A minibinder against a fungal glutathione S-transferase

The target is a glutathione S-transferase from the Mortierellaceae, a member of an enzyme family known for attaching glutathione to reactive compounds.

Target sequence: MVQIDAGHFSRDASVELSETLAKPVSYKLMYFPMLSNGATGRDLLAYGGVEWSSVAPADWKSEKNQTPFHLMPLLFVTGENGKTATLAETVVIEHYLAKKFGLLGSNEYEESIIKSLHSSSAAVQNAFAGAVTWNAPEAKAGALGFFTTATLPTWIATHERHLNDNGNNGHYLGDKLSLADIRTANAIEHFATQPESAALMAIINKSVPLTKLRDTVAKHPKMVQWRSGAEYKGFYEGNIAFFANPFAFMT

The starting binder, 67 residues long: MKEFLLKVKEEFEKTGDIDEALKFIYKEYKKSKDPDIAILLSNVMKMAFMRGKNDEDFEIYLKSLLK

Backbone model:
Amino acid sequence: MVQIDAGHFSRDASVELSETLAKPVSYKLMYFPMLSNGATGRDLLAYGGVEWSSVAPADWKSEKNQTPFHLMPLLFVTGENGKTATLAETVVIEHYLAKKFGLLGSNEYEESIIKSLHSSSAAVQNAFAGAVTWNAPEAKAGALGFFTTATLPTWIATHERHLNDNGNNGHYLGDKLSLADIRTANAIEHFATQPESAALMAIINKSVPLTKLRDTVAKHPKMVQWRSGAEYKGFYEGNIAFFANPFAFMT
Amino acid sequence: MKEFLLKVKEEFEKTGDIDEALKFIYKEYKKSKDPDIAILLSNVMKMAFMRGKNDEDFEIYLKSLLK
């Protein structure tokens, strides 16, 4: 399944692969059958209206050492000539797709704003994982307490300011969907699907601007089309099931 | 705790697989609720799910704890 040359980038083919990336291509996004760090890339691909599919590794245990960082997601980009470029790292994949589909704003500064907001929302999701999800069981309650009284409220307050600065219209910038909108909405969906969701969502749901952003993304016609399908619903249910008992997926 | 780590090493050596070691640690944590095992569990979960550690990296980590 994985076609990365024993975990090494294809440096010698860089010119050819760059040309492949510049032309019409088809996409495969490799990730586990859940939301988490796969959700935004799939939303971007669905938004783009391109030829794409979700794939899971046949045997991740045996395949992971053949990837650049032993991690997913991976994006496989295949040109008409049959050549495939592999992109690694969640942020890189999401930036690449957002640029390809016109979701990085209208100029260089708008792009920097969108990337800043994107990074902040990816970071709060990752902070939750490190501090709470994968903490020792006895330490989770205290870590959740700190997350919900300090980390999450700070993220909410700063992002609310930026949404209010844009007139609280459901977007961070102008009246158009951006990568930042999608990534923030998916951070919220991640929190909504965690075992701790009652505590997290009680706080997030008090934010009118963030709730409006989440709803605006969910109501976008391309998102309705994608998210109403059985495949997305399976990823959503898979996210809930995995985080409720990760060890059930290892037995 | 050193005695438990030796058991984890024995279980890991049966398969060479961090996932099987992780299942063993979780199973023993459920029985004992030992807070030291819980800390080990958290660290190994982070290695397995967040940091991309492979079986070789886990073996090195385990050896460092047994020193």

The site takes in three stretches of the target: a polar region from Lys61 to Leu71, a run of helix and loop from Asn126 to Lys140 that includes Trp134 and Glu138, and a largely hydrophobic tail from Phe242 to Thr251. The binder meets them with its second and third helices and the neighbouring loops. Every structure and binding effect described here is computed, and none has been measured.

Each round edits the parent sequence, meaning the best binder so far, and is judged against it. Among the residues named below, those numbered 61 or higher are the target's and the rest are the binder's.

Round 1 pairs K23L with M45H, and the predicted effect is strongly affinity-reducing. In the parent, Lys23 on helix 2 hydrogen-bonds to the backbone of the target's Met250 and rests against Met250 and Thr251, while Met45 on helix 3 contacts Trp134 and Phe247. The variant has no reliable modelled pose. Leucine cannot supply that hydrogen bond, and polar histidine may sit poorly between aromatic rings, but the two effects cannot be separated.

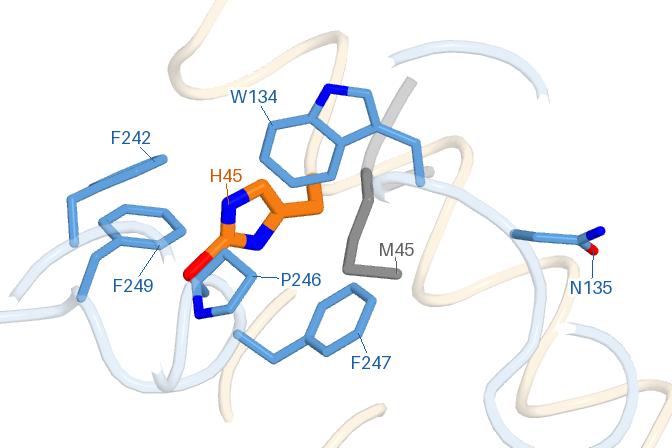
M45H near the target's Trp134, Phe242 and Phe247, with the old side chain gray, the new one orange and target residues blue. Only one of the repeated predictions is pictured each time, with dashes for its possible hydrogen bonds; only those that persist from model to model count as bonds in the text.

In round 2, the Y26V and M50I edits compromise predicted affinity. The binder's Tyr26 normally lies against Phe247, and Met50 covers Ala129, Gly130 and Trp134. Both replacements branch close to the backbone, which limits reach and suits a helix less well. That may matter, though the variant's placement is too uncertain to show it.

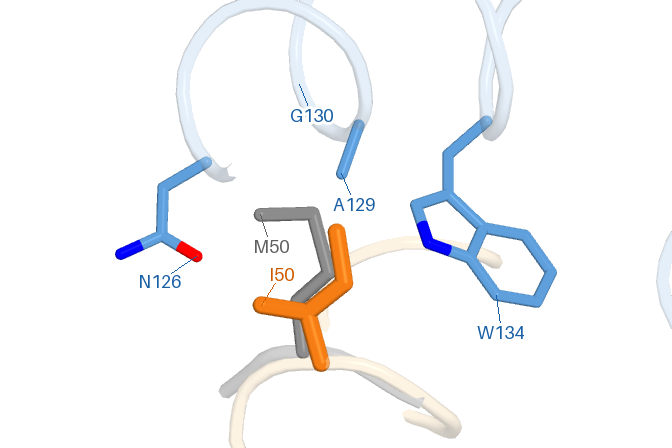
M50I beside the target's Ala129, Gly130 and Trp134.

After Y26I and A38R in round 3, the binder is predicted to bind far more loosely, and again no dependable pose emerges. Tyr26 gives up the ring that meets Phe247, while Ala38, which only grazes the target from Ala136 to Glu138, becomes long and charged. Either change could be responsible.

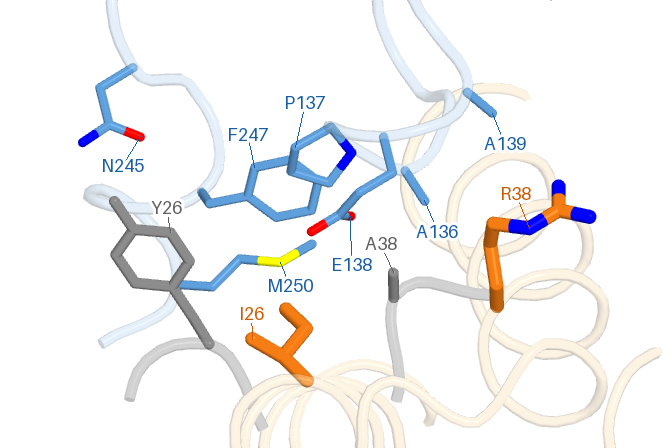
A38R and Y26I with the target's Ala136, Pro137, Glu138 and Phe247.

Round 4 brings L41R and N54E, together predicted to be strongly affinity-reducing. The parent's Leu41 makes a hydrophobic contact with Phe247, and Asn54, in the loop after helix 3, hydrogen-bonds to the target's Asn65 and touches His70. The model cannot place the variant with confidence. Putting a charge where leucine meets an aromatic ring is one plausible cost.

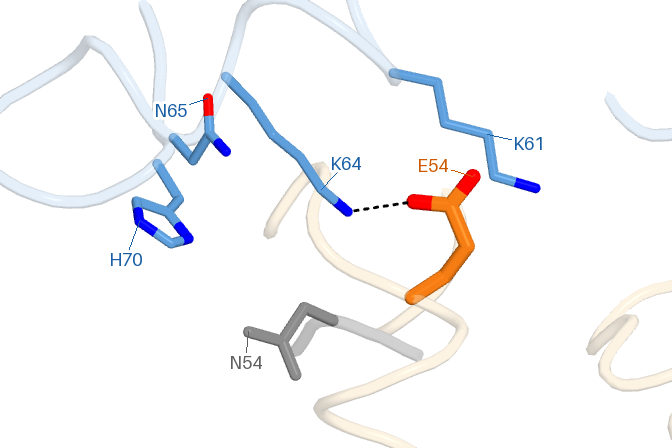
N54E among the target's Lys61, Lys64, Asn65 and His70.

In round 5, the S42F edit alone compromises predicted affinity. Ser42 on helix 3 hydrogen-bonds to the backbone of the target's Trp134 and Ala136. Phenylalanine has no hydroxyl and needs much more room, which this parent may not provide, although there is no trustworthy pose to check. The starting binder is still the parent.

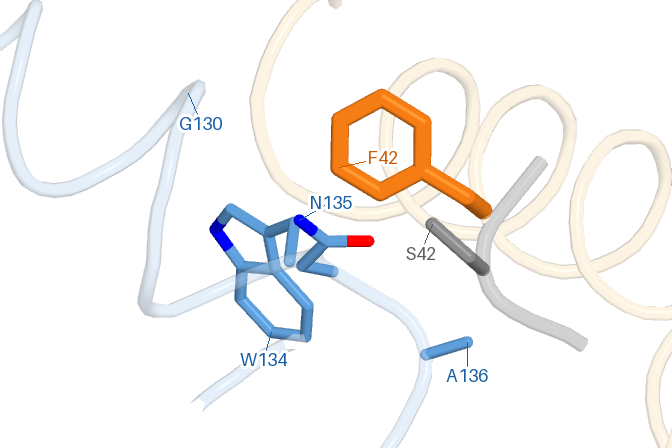
S42F next to the target's Trp134, Asn135 and Ala136.

After A48K in round 6, the binder is predicted to bind tighter. Ala48 on helix 3 scarcely reaches the target's Lys64, whereas the new lysine lies against Met250, presumably using the hydrocarbon part of its side chain. Met45 also gains Met250, and Asn54 engages Lys61 and Lys64, while Asp17 stops packing against Lys61 and Leu22 leaves Phe247. The benefit may come from this wider resettling. A48K joins the parent sequence.

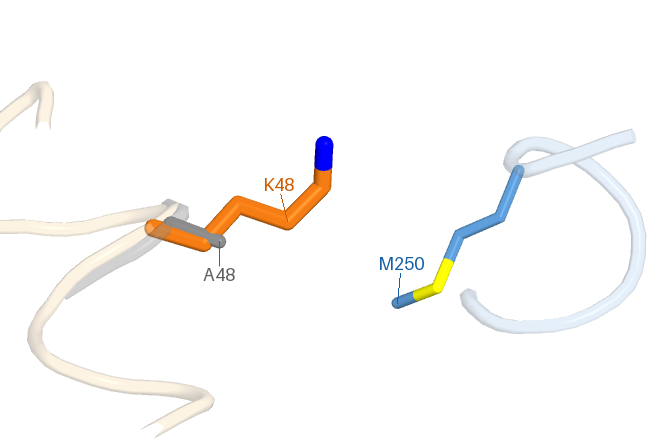
A48K with the target's Met250.

Round 7 combines M50I and N54D, and the prediction is roughly affinity-neutral. Ile50 keeps Trp134 but loses Ala129 and Gly130. Asp54 trades asparagine's hydrogen bonds to the target's Lys61 for salt bridges with Lys61 and Lys64. A loss and a gain may cancel, or both may be small. Isoleucine at 50 is at least tolerated in this setting, but neither edit is kept.

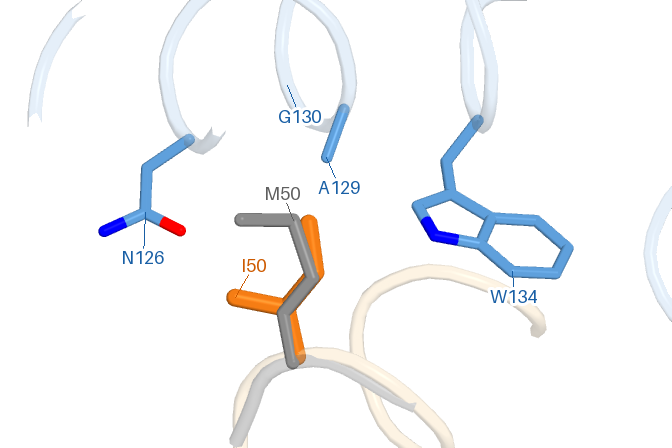
M50I alongside the target's Asn126, Ala129, Gly130 and Trp134.

In round 8, the K53M and E56K edits boost predicted affinity. The direct contacts do not say why: loop residue 53 bonds to the target's Lys64 through its backbone both before and after, and residue 56 on helix 4 has no lasting contact in either form. Elsewhere, Asp19 gains a salt bridge to Lys61, and Asp19 and Leu22 reach Phe249, while Ser42 and Tyr29 lose some contacts between Trp134 and Pro137. Both edits are carried forward.

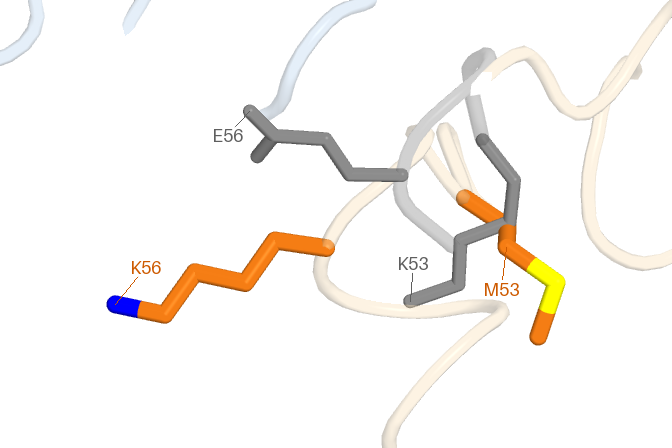
K53M and E56K, with no target residue near enough to draw.

After D17E and K33E in round 9, the binder is expected to bind more loosely. Glu17 preserves aspartate's salt bridge to the target's Lys61 and adds packing, though Asp19 loses its own bridge. Lys33, in the loop after helix 2, pairs with the target's Glu138 in this parent, so Glu33 puts two negative charges close together. That repulsion is the more natural suspect, but it is not tested alone, and both edits are dropped.

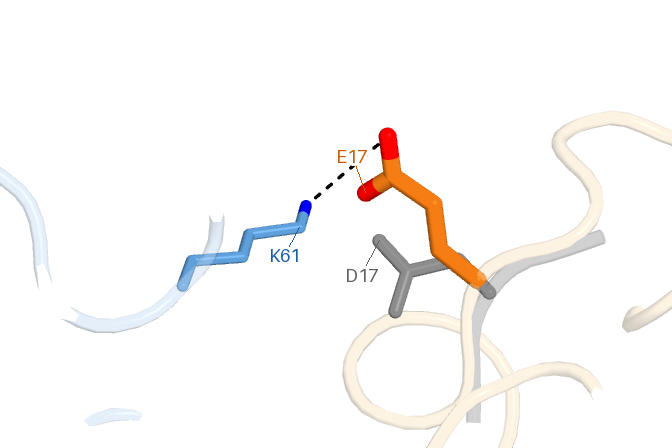
D17E facing the target's Lys61.

Round 10 makes the single edit K46W, which is predicted to be affinity-reducing. Lys46 on helix 3 touches the target's Gly130 and hydrogen-bonds to its backbone. Tryptophan adds contact with Trp134 but gives up the bond, and neighbouring Met50 loses Gly130. The added aromatic surface apparently does not repay those losses, so lysine stays.

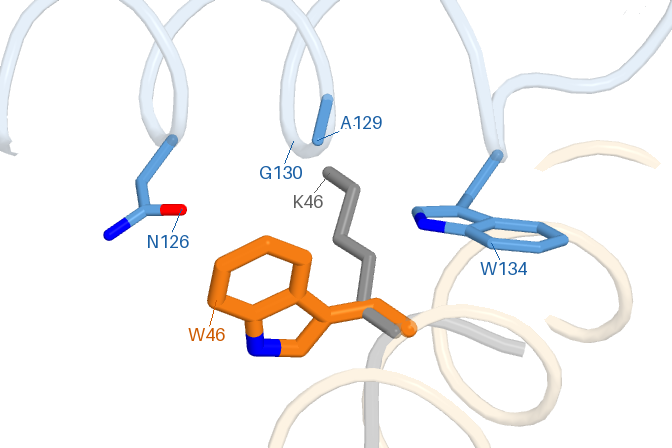
K46W near the target's Ala129, Gly130 and Trp134.

In round 11, the K30R and R51F edits leave predicted affinity about where it was. Residue 30 on helix 2 has no persistent target contact, and residue 51 on helix 3 merely brushes Phe69 and Leu71 as either arginine or phenylalanine. Asn54 slips off His70. Such peripheral positions fit the lack of effect, and the parent is unchanged.

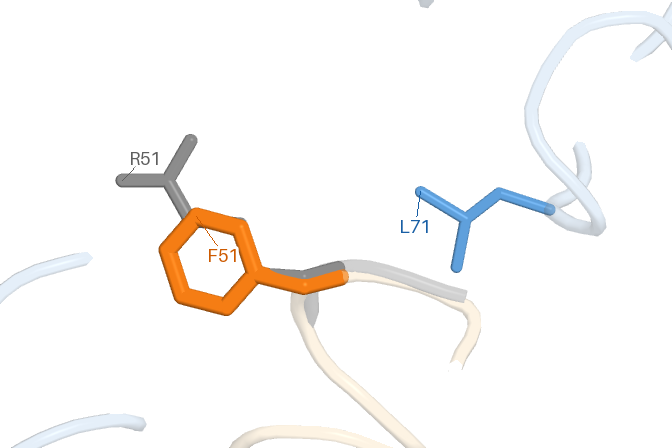
R51F beside the target's Leu71.

After A38E and N54S in round 12, the binder is predicted to bind much more loosely. Glu38 presses on the target's Ala136, which Tyr29 no longer reaches, and may bring unwelcome charge toward Glu138. Ser54 seems too short to keep asparagine's hydrogen bond to Asn65 or its packing against His70. Both are plausible costs, and the variant is set aside.

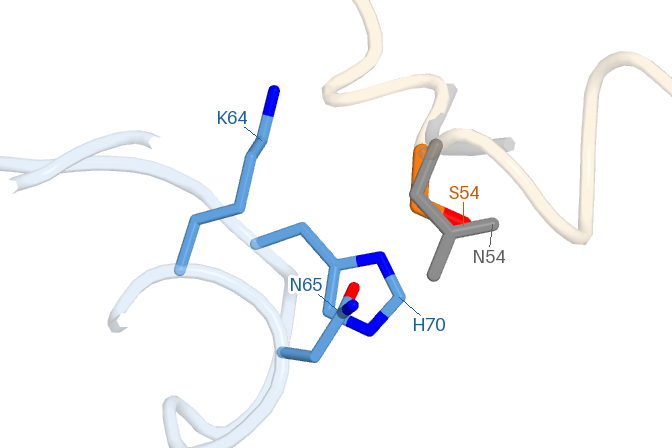
N54S with the target's Lys64, Asn65 and His70.

Round 13 pairs S42F with N43D, and the predicted effect is affinity-enhancing. In place of serine's hydrogen bonds to Asn135 and Ala136, Phe42 spreads across the target from Trp134 to Pro137 and reaches Phe247. Residue 43 makes no steady contact before or after. Pro35 gains Glu138, Lys46 gains Trp134 and Phe49 gains Phe242, while the Phe249 contacts and Tyr29's contact with Ala136 disappear. Since S42F alone lowers predicted affinity in round 5, the ring seems to need the right context, supplied by Asp43, the edits adopted in between, or both. The pair enters the parent sequence.

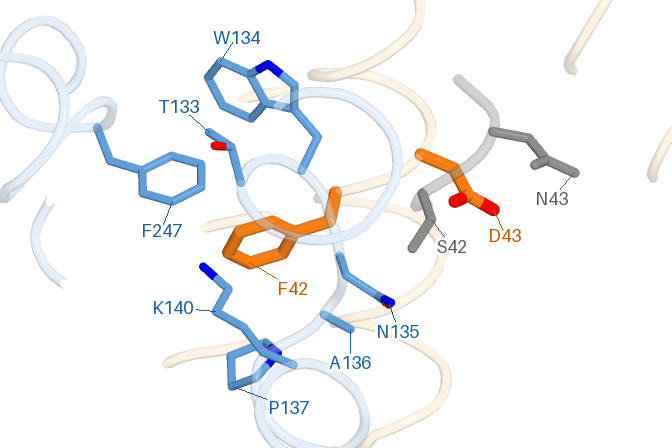
S42F and N43D with the target's Trp134, Asn135, Ala136, Pro137 and Phe247.

In round 14, the K46I and G52N edits severely compromise predicted affinity and leave no credible pose. Isoleucine cannot make Lys46's hydrogen bond to the target's Gly130, the same bond lost in round 10. Gly52 bonds to His70 through its backbone, and may adopt a loop shape that tolerates a side chain poorly. Their shares of the loss are unknown.

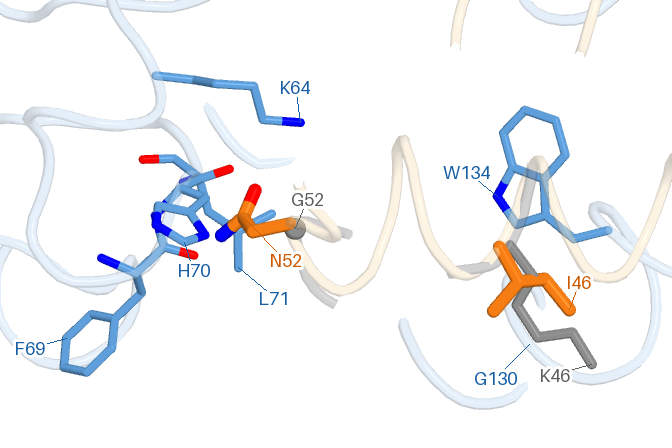
K46I and G52N, laid onto the earlier design's pose, near the target's His70, Gly130 and Trp134.

After Y29E and L41R in round 15, the binder is expected to bind more loosely. Tyr29 on helix 2 only skims the target's Pro137 and Glu138 in this parent, and Glu29 has no stable contact. Arg41 still touches Phe247, but Tyr26 no longer does. As in round 4, arginine may disturb this hydrophobic cluster, though an acid facing toward Glu138 could also contribute.

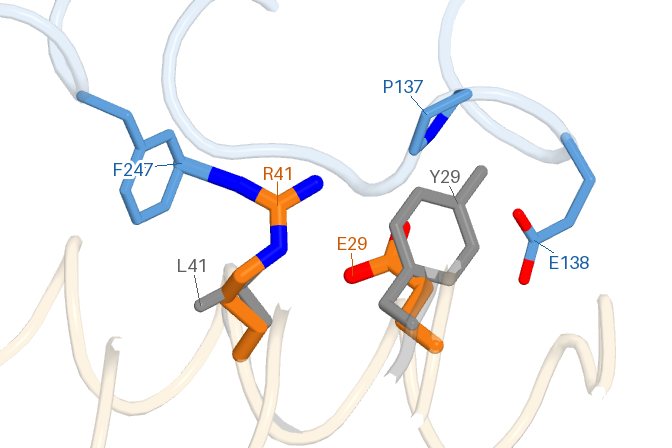
L41R and Y29E with the target's Pro137, Glu138 and Phe247.

Round 16 introduces L22F and A38R, together predicted to be strongly affinity-reducing. Phe22 keeps leucine's contact with the target's Met250 and adds Phe249. Arg38 leans on Ala136, and Pro35 loses Glu138. Position 38 has now received large residues of both charges, with a steep predicted loss each time. This suggests a shortage of space, although another edit always accompanies the change.

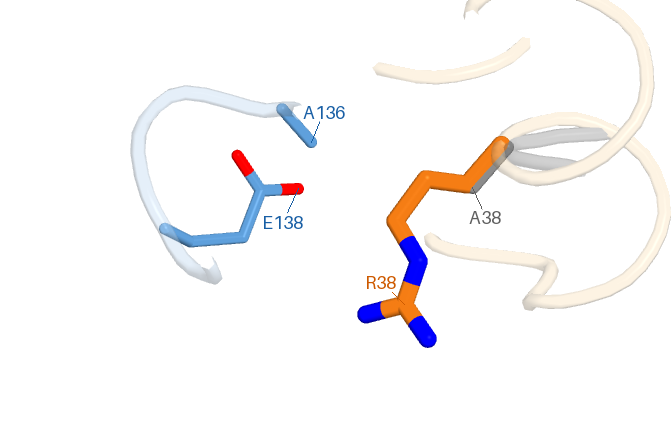
A38R near the target's Ala136 and Glu138, with the old binder laid onto the new pose.

In round 17, the K23L and R51F edits boost predicted affinity. Lys23 has no hydrogen bond to give up in this parent, and Leu23 keeps Met250 while adding Thr251. Phe51 remains marginal to the interface. Asp17 packs against Lys61 again, Asp19 against Met250 and Tyr29 against Pro137. The neutral result of round 11 makes leucine the likelier contributor, without isolating it, and the loss in round 1 may reflect M45H or the different parent. Both edits are kept.

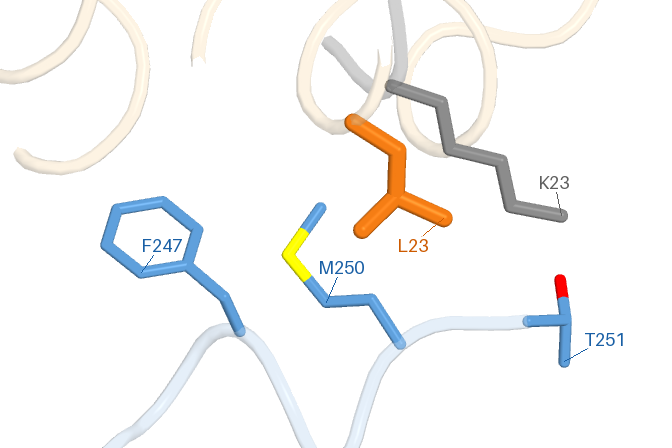
K23L beside the target's Phe247, Met250 and Thr251.

This variant is the best design overall, carrying K23L, S42F, N43D, A48K, R51F, K53M and E56K. It is predicted to bind far better than the starting binder, with a confidently modelled interface.

Final sequence: MKEFLLKVKEEFEKTGDIDEALLFIYKEYKKSKDPDIAILLFDVMKMKFMFGMNDKDFEIYLKSLLK

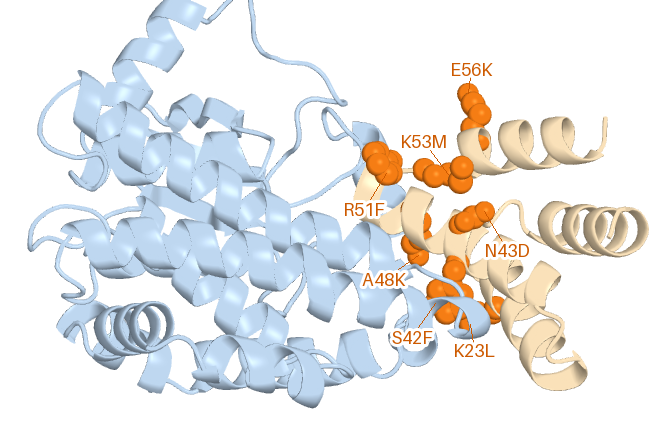
The whole final complex, with the target pale blue, the binder pale orange and side chains that differ from the start as orange spheres.

The predictions favor a binder that covers the target's Trp134, Phe247 and Met250 with hydrophobic side chains. Phe42, Met45, Phe49 and Met50 gather around Trp134; Tyr26 and Leu41 join Phe42 and Met45 on Phe247; and Leu22 and Leu23 lie against Met250. Phenylalanine at 42 is favored only in the later background, together with Asp43. Lysine at 48 is predicted to help on its own, although its Met250 contact does not persist in the final model.

Around that core, the predictions favor matched polar partners: lysine at 46 for the backbone of Gly130, an acid at 17 for Lys61, tyrosine at 29 for Glu138, glycine at 52 by His70, and asparagine or perhaps aspartate at 54 for the region from Lys61 to Asn65. They argue against tryptophan at 46 and, less certainly because the edits come in pairs, against large charged residues at 38, arginine at 41, histidine at 45, losing the ring at 26, and acids at 29 or 33 facing the target's Glu138.